How does a small helical protein hold on to a surface where greasy and charged side chains sit side by side? This site on POP5, a Schizosaccharomyces subunit of ribonuclease P/MRP, mixes aromatic and aliphatic groups with several arginines. A binder has to cover the first kind without stranding the second away from water.

The target sequence is: MVRFKSRYLLFEVLYPEAKEFFDYPTIPSDSSITTSSLSKIIRTMVAENFGDVGIGKVASSLTVKYFSPNTSTGILRVSRQHFRLAWAALVLIRELYGKPVIIRVVRVSGTIKKAELAAIERNKSEIHNISLMDEPIEV

The starting design, a 73-residue minibinder, is: DRRERIRRMMRELLALFRSLPGDPSDPDYRRFRILMRRVKRIMREGGNYPEAFELLREAAAVLKRMLLEELEQ

Structure prediction before any mutation:
Amino acid sequence: MVRFKSRYLLFEVLYPEAKEFFDYPTIPSDSSITTSSLSKIIRTMVAENFGDVGIGKVASSLTVKYFSPNTSTGILRVSRQHFRLAWAALVLIRELYGKPVIIRVVRVSGTIKKAELAAIERNKSEIHNISLMDEPIEV
Amino acid sequence: DRRERIRRMMRELLALFRSLPGDPSDPDYRRFRILMRRVKRIMREGGNYPEAFELLREAAAVLKRMLLEELEQ
């Protein structure tokens, strides 16, 4: 029985300067972008826009669980109670590593498994590994 | 293309807005809807894309204010 409730935000990074902007959000990101660097950027955006109170509500729970630079797709875990702060932080990010971006929240789900399935549905050219037995419920 | 950038930003702001409790008596709720209607009108008629970006910036500020107000409760 799960006592802690999380939300998983499936997000895509769009690059509006790219020629394929209209077709697909599959334009690769810089390979140096990591789950750790994204988590830090998102926390900074929360602090800048919502102050100490806002970051205090999410800091312990907010973690990028997954990011693929090749597909510019990631999964952000955050508390159920305050996930909209993290959502707003994603929408408010204007650039990553010097490139203009638009970050799209594709799906909000209660489990990482549902977020992973949504990512597969969005990936029109490749199948990502889905672990049907891998259902990380963290407390 | 500035038109597609506007469309994408509208979509993201609307998605976030729809996730909030919809209280029609809230002035910020009404203001956001007015701003988005004006952006939609510009997109339908074409032309004044700098105004559309400015309206989107204002709409984002309204959403931020609504979320800050939730934190104070």
């Amino acid at each position: 029985m799960v006592r802690f409730k999380s939300r998983y935000l499936l997000f895509e990074v769009l690059y509006p300067e790219a020629k394929e902007f209209f077709d697909y959000p599959t334009i690769p990101s810089d390979s140096s972008i990591t789950t750790s660097s994204l988590s830090k950027i998102i926390r900074t955006m929360v602090a800048e826009n919502f102050g100490d109170v806002g970051i205090g509500k999410v800091a312990s729970s907010l973690t990028v669980k997954y990011f693929s630079p090749n597909t510019s797709t990631g999964i952000l875990r955050v508390s159920r109670q305050h996930f909209r702060l993290a959502w707003a932080a994603l929408v408010l990010i204007r650039e990553l590593y010097g490139k203009p971006v638009i970050i799209r929240v594709v799906r909000v789900s209660g489990t990482i498994k549902k977020a992973e399935l949504a990512a597969i549905e969005r990936n029109k050219s490749e199948i990502h590994n889905i672990s049907l037995m891998d259902e990380p419920i963290e407390v | 293309d500035r038109r597609e950038r506007i469309r994408r930003m509208m979509r993201e702001l609307l998605a976030l807005f729809r996730s909030l409790p919809g209280d029609p008596s809230d002035p910020d709720y009404r203001r956001f809807r007015i701003l988005m209607r004006r952006v939609k009108r510009i997109m339908r008629e074409g032309g004044n894309y700098p105004e559309a970006f400015e309206l989107l910036r204002e709409a984002a500020a309204v959403l931020k204010r609504m979320l800050l107000e939730e934190l104070e409760q």

Nothing here is measured in a laboratory; all structures and binding outcomes are computed predictions. Each design is built on the template, the best design so far, and compared with it. Swapped residues always belong to the binder, and the residues they touch belong to the target.

In the binder, Leu16 on helix 1 rests against the target's Trp87 and Ala88, and Lys64 on helix 3 against Asn49 and Phe50. Is Leu16Ala with Lys64Met a predicted upgrade or downgrade?

Result: A large downgrade, with no reliable bound structure predicted. Alanine probably leaves a hollow beside Trp87, and methionine lacks lysine's charged tip. Either could be responsible.

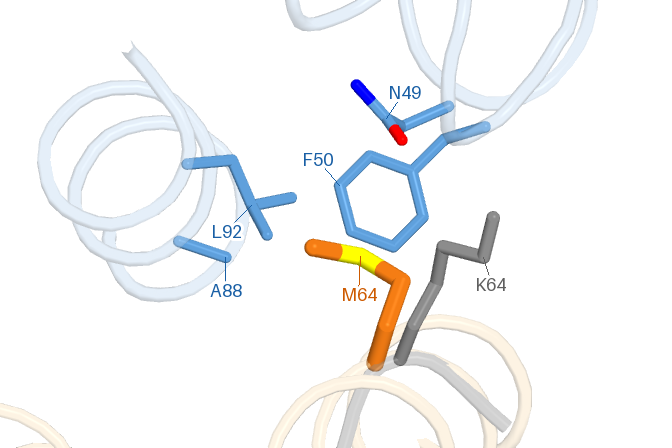
Lys64Met laid onto the template's pose near target Asn49, Phe50 and Leu92, with the old side chain gray, the new one orange and target residues blue. Throughout, dashed lines are the polar contacts of just the one model drawn; some don't hold up in repeat predictions, and the text doesn't count them.

On helix 1, Met9 grazes the target's Val91 and Arg94, while Ser19 hydrogen-bonds to Arg84 through both backbone and side chain and touches Trp87. Do Met9Ser and Ser19Met make a better, worse or equivalent predicted binder?

Result: Much worse. The model cannot place it with confidence. Methionine may be too bulky for position 19, and serine at 9 gives up hydrophobic surface.

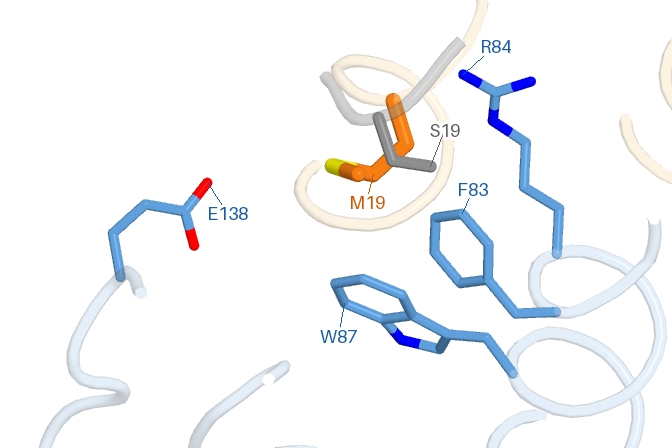
Ser19Met beside target Arg84 and Trp87.

Arg5 on helix 1 lies against the target's Pro16, and Leu71 on helix 3 against Phe50 and Leu85. Would you expect Arg5Glu with Leu71Trp to bind better than the template?

Result: No, it is predicted to be far poorer, and its placement is uncertain. Tryptophan may crowd the leucine's space, although the charge reversal at 5 could also contribute.

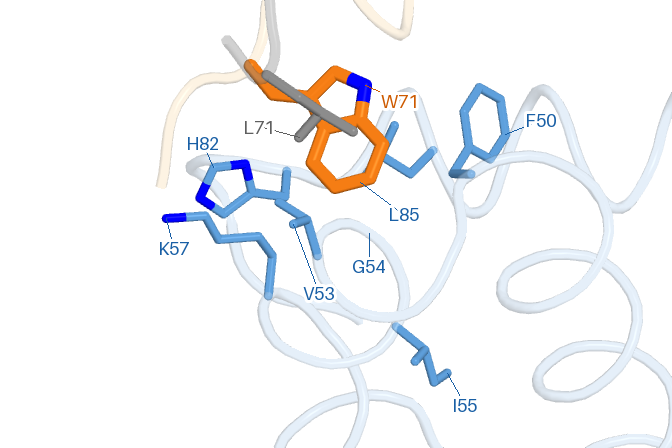
Leu71Trp laid onto the template's pose among target Phe50, Val53, Lys57 and Leu85.

Asp1, at the binder's tip, and Arg2, at the start of helix 1, make no lasting contact with the target. If the template acquires Asp1His and Arg2Gln, which way does predicted binding move?

Result: Upward, and this design becomes the template. His1 brushes the target's Pro16, Ala18 and Lys19, while Gln2 stays free. Farther along, binder Met9 now meets Ile102 and binder Leu13 meets Val91, so the pair may help helix 1 settle onto the surface.

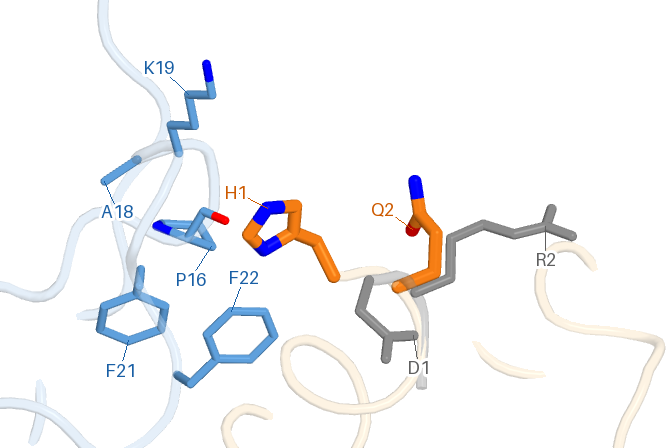
Asp1His and Arg2Gln near target Pro16, Ala18 and Lys19.

Leu16 covers the target's Trp87 and Ala88, and one helical turn away Ser19 bonds to Arg84 and touches Trp87. Do Leu16Ala and Ser19Gly leave predicted affinity intact?

Result: No, it drops sharply, and no dependable complex emerges. Both swaps strip atoms from around Trp87, and glycine tends to loosen helices. Leu16Ala now appears in two failures, though never alone.

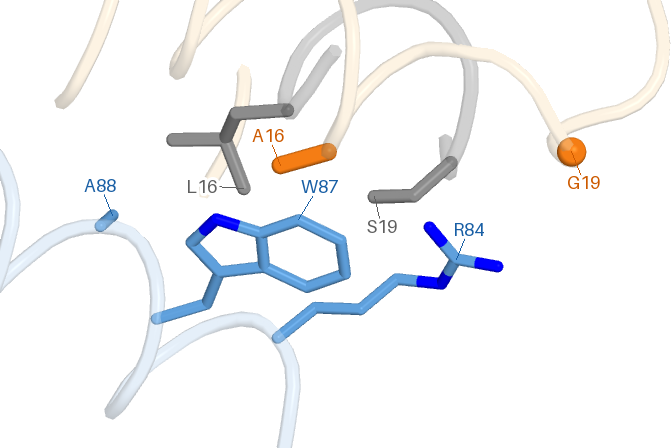
Leu16Ala and Ser19Gly facing target Arg84, Trp87 and Ala88.

The binder's Glu12, on helix 1, touches Val91 and Arg104 and hydrogen-bonds to the backbone of Val105 in a target strand. Ala60 on helix 3 just reaches Leu92. Is Glu12Asp with Ala60Val a predicted upgrade or downgrade?

Result: A large downgrade. Asp12 keeps both neighbors but loses the hydrogen bond, and Val60 still only skims Leu92. Binder Leu20 gains contact with Arg84, but binder Arg5, Arg8 and Met9 lose Pro16, Phe21 and Ile102, respectively. In this setting, the shorter acid or the bulkier valine seems to unseat the start of helix 1.

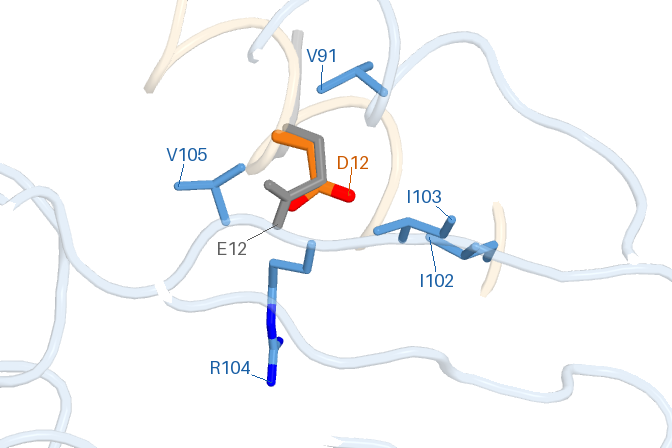
Glu12Asp near target Val91, Arg104 and Val105.

Arg11 on helix 1 sits near the target's Arg104, positive beside positive, and Leu71 in this template leans on Leu85. Are Arg11Glu and Leu71Ile predicted to bind better, worse or equivalently?

Result: Equivalently, so the template stays. Glu11 finds no steady partner, while Ile71 keeps Leu85 and adds Val53. Removing the like-charge pairing brings no evident gain, perhaps because water already screens it.

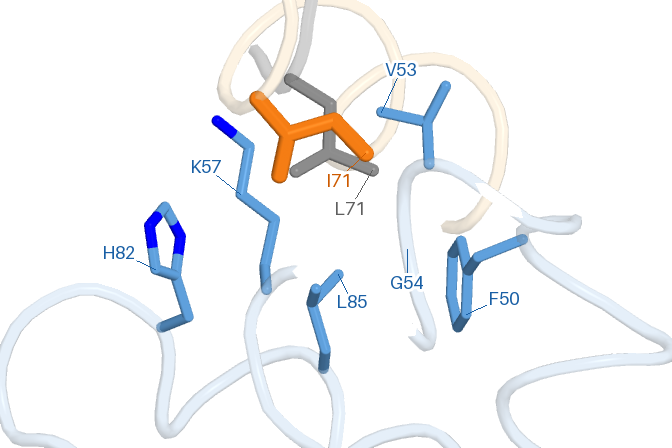
Leu71Ile among target Phe50, Val53 and Leu85.

On helix 1, Arg8 lies across the target's Leu14 and Phe21, close to the like charge of Arg104. Binder Glu12 touches Val91 and Arg104 and bonds to the Val105 backbone. Is Arg8Met with Glu12Tyr expected to beat the template?

Result: No, it is predicted to be much poorer, with no convincing docked arrangement. Tyrosine probably cannot reproduce the acid's fit against the strand, and methionine removes another polar group.

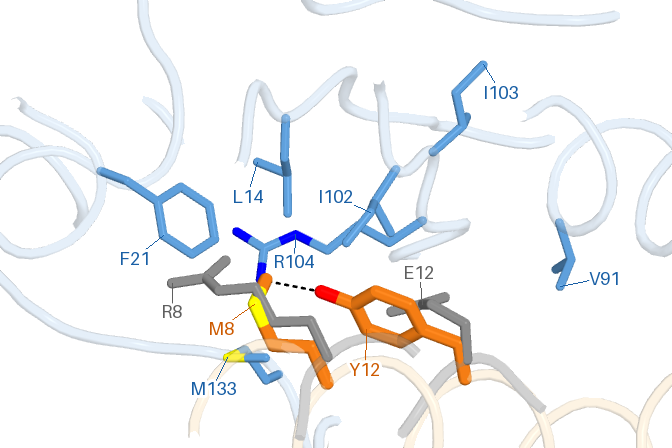
Arg8Met and Glu12Tyr near target Leu14, Phe21, Val91 and Arg104.

Leu16 sits on the target's Trp87 and Ala88, and Leu67 on helix 3 sits on Phe50. Where would Leu16Met and Leu67Phe send predicted binding?

Result: Steeply downward, and the model finds no trustworthy fit. Both replacements are hydrophobic, so shape probably matters here as well as greasiness, at one position or both.

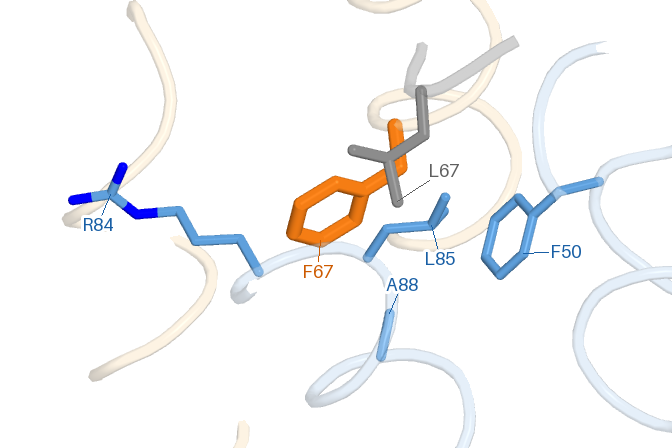
Leu67Phe beside target Phe50, Arg84, Leu85 and Ala88.

Binder Glu12 bonds to the target's Val105 backbone beside Val91 and Arg104, and Ser19 bonds to Arg84 beside Trp87. Does predicted affinity survive Glu12Asp with Ser19Ala?

Result: No, it falls a long way, leaving the bound position unresolved. Shortening the acid while removing the hydroxyl may weaken two polar attachments of helix 1 at once.

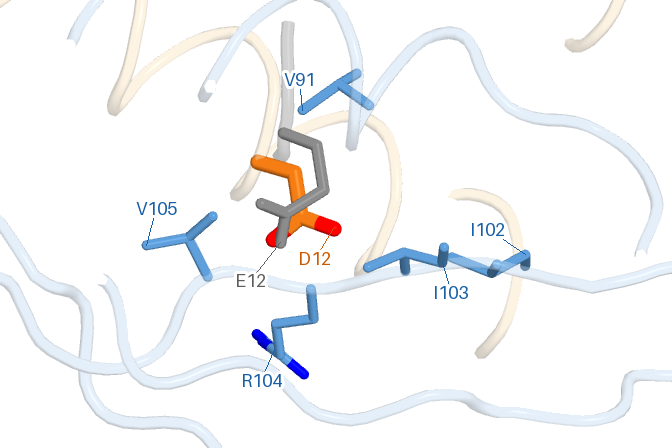
Glu12Asp facing target Ile103, Arg104 and Val105.

Next to binder Glu12, with its contacts to Val91, Arg104 and Val105, Leu13 presses on the target's Val91. Is Glu12Asp with Leu13Gln a predicted upgrade or downgrade?

Result: An upgrade, and both swaps enter the template. The binder shifts on the target. Asp12 hydrogen-bonds to Trp87 as well as the Val105 backbone and still touches Arg104, while Gln13 keeps Val91. Binder Arg8 trades Phe21 for Pro25 and forms a salt bridge with the target's own Glu12. Binder Arg5 bonds to the Pro16 backbone, and Ser19 leaves Trp87. Since Asp12 fares badly in both earlier designs with Leu13, glutamine may permit a seating that suits the shorter acid.

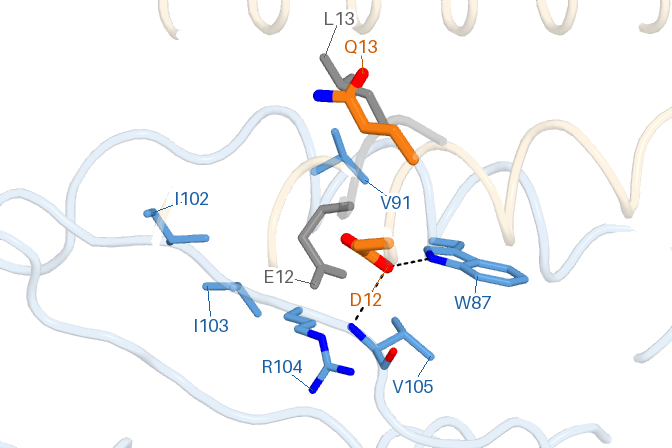
Glu12Asp and Leu13Gln near target Trp87, Val91, Arg104 and Val105.

Arg5 now touches the target's Pro16 and bonds to its backbone, while Ile6, next along helix 1, has no regular partner. Do Arg5Asp and Ile6Val give a better, worse or equivalent predicted binder?

Result: Better, and the template takes both. Asp5 loses the hydrogen bond but touches Pro16 and Ile102, Val6 stays off the target, and binder Arg8 lets go of Pro25. These contacts do not readily explain the gain. One possibility is that an acid suits the start of a helix otherwise rich in arginine.

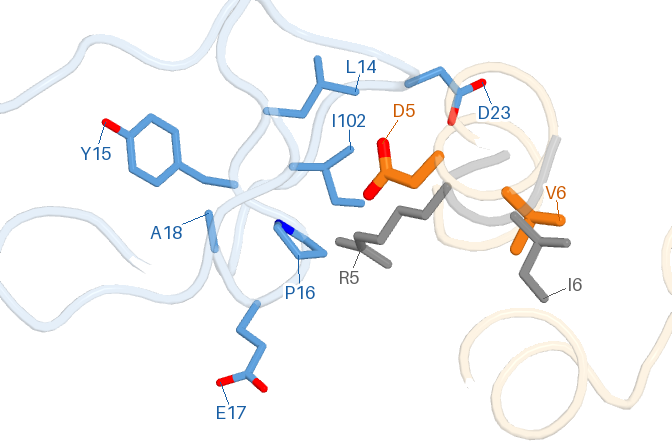
Arg5Asp and Ile6Val near target Leu14, Pro16 and Ile102.

On helix 3, binder Arg57 lies against the target's similarly charged Arg94, and Leu68 against Phe50. Should Arg57Tyr with Leu68Ile be expected to outperform the template?

Result: No, they are predicted to be on par, and neither swap is kept. Tyr57 and Ile68 hold the same partners, and binder Arg8 regains Pro25. Again, relieving a like-charge pairing yields no visible benefit.

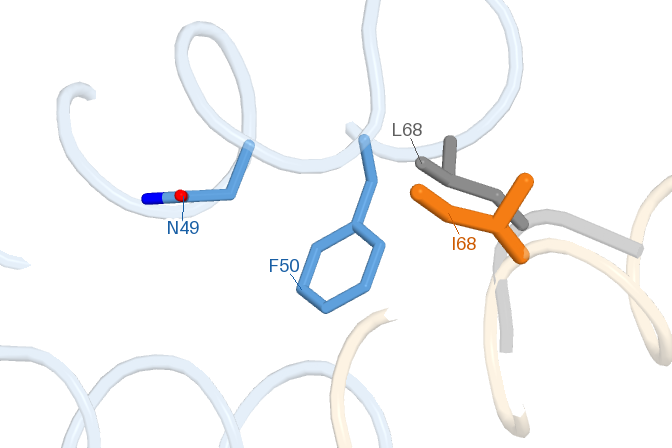
Leu68Ile beside target Asn49 and Phe50.

Ser19 lies against the target's Arg84 and bonds to it through backbone and side chain. Gly22, in the following loop, has no persistent contact. Which way would Ser19Ala and Gly22Val move predicted binding?

Result: Probably nowhere, and the template is unchanged. Ala19 retains only the backbone bond to Arg84, and Val22 makes no steady contact. The hydroxyl appears dispensable in this setting.

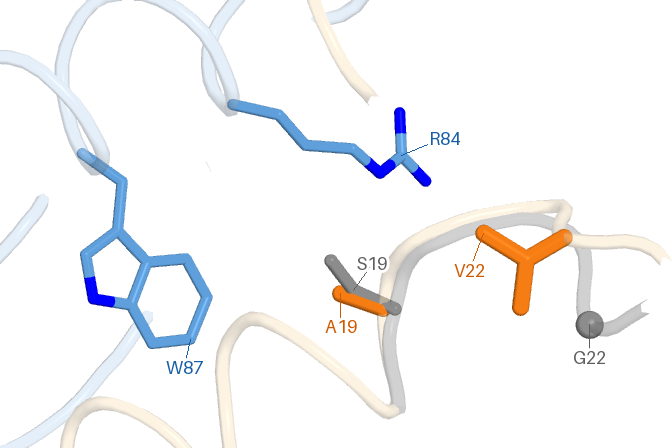
Ser19Ala and Gly22Val near target Arg84 and Trp87.

Gln13 rests on the target's Val91, and Ser19 holds Arg84. Do Gln13Leu and Ser19Ala leave predicted affinity intact?

Result: No, it drops heavily, with no credible complex. Because the previous design tolerates Ser19Ala, suspicion falls on Gln13Leu. This is the third design to pair Asp12 with Leu13, and all three fare badly, which suggests that Asp12 depends on its glutamine neighbor.

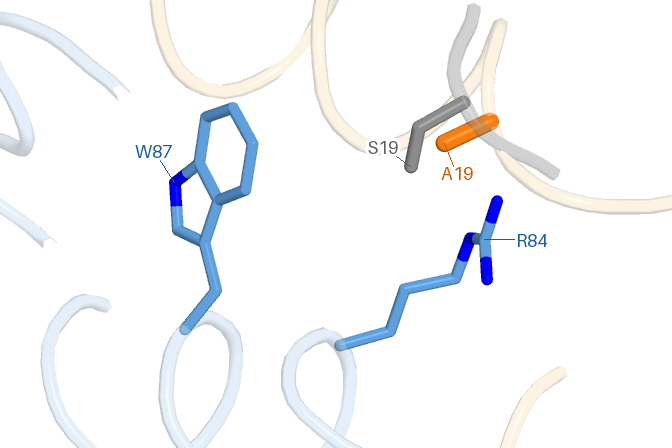
Ser19Ala facing target Arg84 and Trp87.

Ala15 on helix 1 touches the target's Trp87, and Leu20 in the loop only grazes Arg84. Is Ala15Ser with Leu20Thr a predicted upgrade or downgrade?

Result: Neither; it is a sideways move and is not carried forward. Both new residues keep the old contacts. Binder Leu71 exchanges Phe50 for Val53, Leu67 loses Leu85, and Ser19 no longer nestles against Arg84. These spots probably lie near enough to water to accept small polar groups.

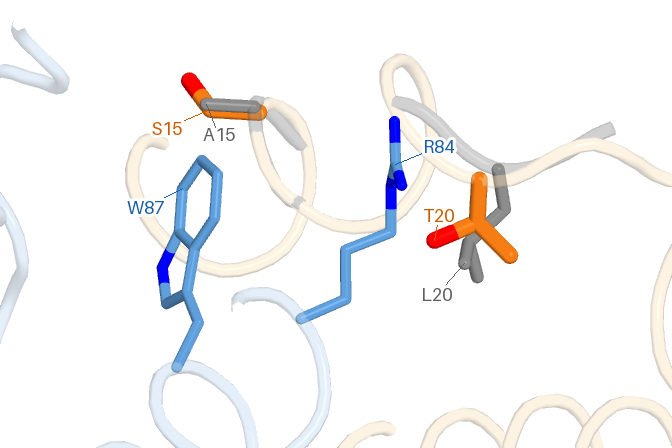
Ala15Ser and Leu20Thr near target Arg84 and Trp87.

Lys64 now hydrogen-bonds to the target's Asn49 and lies along Phe50 and Leu92, with Leu68 also on Phe50. Do Lys64Tyr and Leu68Tyr make a better, worse or equivalent predicted binder?

Result: Much worse, without a well-defined bound structure. Two large rings may overcrowd Phe50, and the lysine's bond to Asn49 is given up.

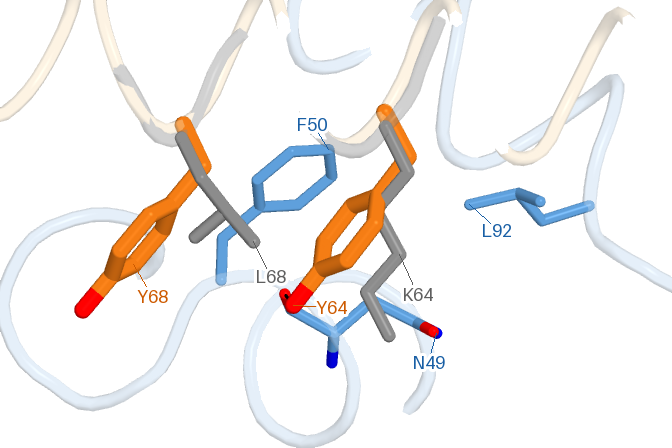
Lys64Tyr and Leu68Tyr beside target Asn49, Phe50 and Leu92.

The best design overall carries Asp1His, Arg2Gln, Arg5Asp, Ile6Val, Glu12Asp and Leu13Gln. It is predicted to bind far better than the starting design, with a confidently modelled interface.

Its sequence is: HQREDVRRMMRDQLALFRSLPGDPSDPDYRRFRILMRRVKRIMREGGNYPEAFELLREAAAVLKRMLLEELEQ

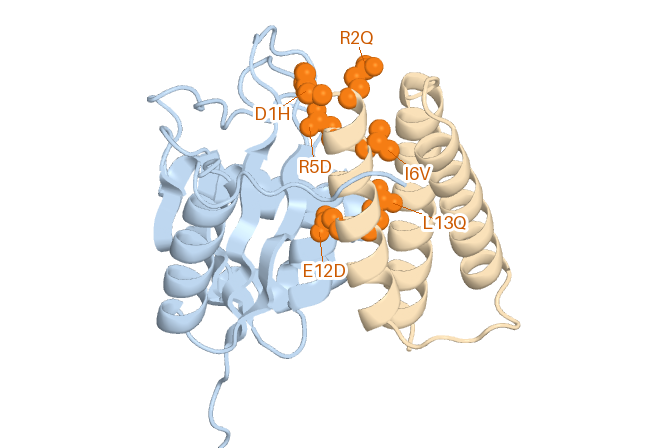
The final complex, with the target pale blue, the binder pale orange and the side chains that differ from the start as orange spheres.

What does this target want from a binder? On helix 1, the predictions favor Asp12 together with Gln13: a short acid that hydrogen-bonds to the target's Trp87 and Val105 backbone, beside a polar neighbor on Val91. They favor keeping Arg8 for its salt bridge to the target's Glu12, Met9 on Ile102, Leu16 over Trp87 and Ala88, and a small residue at 19 whose backbone reaches Arg84. His1 and Asp5 sit well by the target's Pro16, though each arrives with a companion swap.

On helix 3, the predictions favor Lys64 at the target's Asn49 and medium aliphatic side chains at 67, 68 and 71 around Phe50 and Leu85, with isoleucine acceptable at the latter two. They disfavor aromatic rings at these four positions, replacing Leu16, and combining Asp12 with Leu13, while removing the binder's arginines at 11 or 57 shows no predicted reward. Because every design changes two residues, these preferences are inferences from pairs.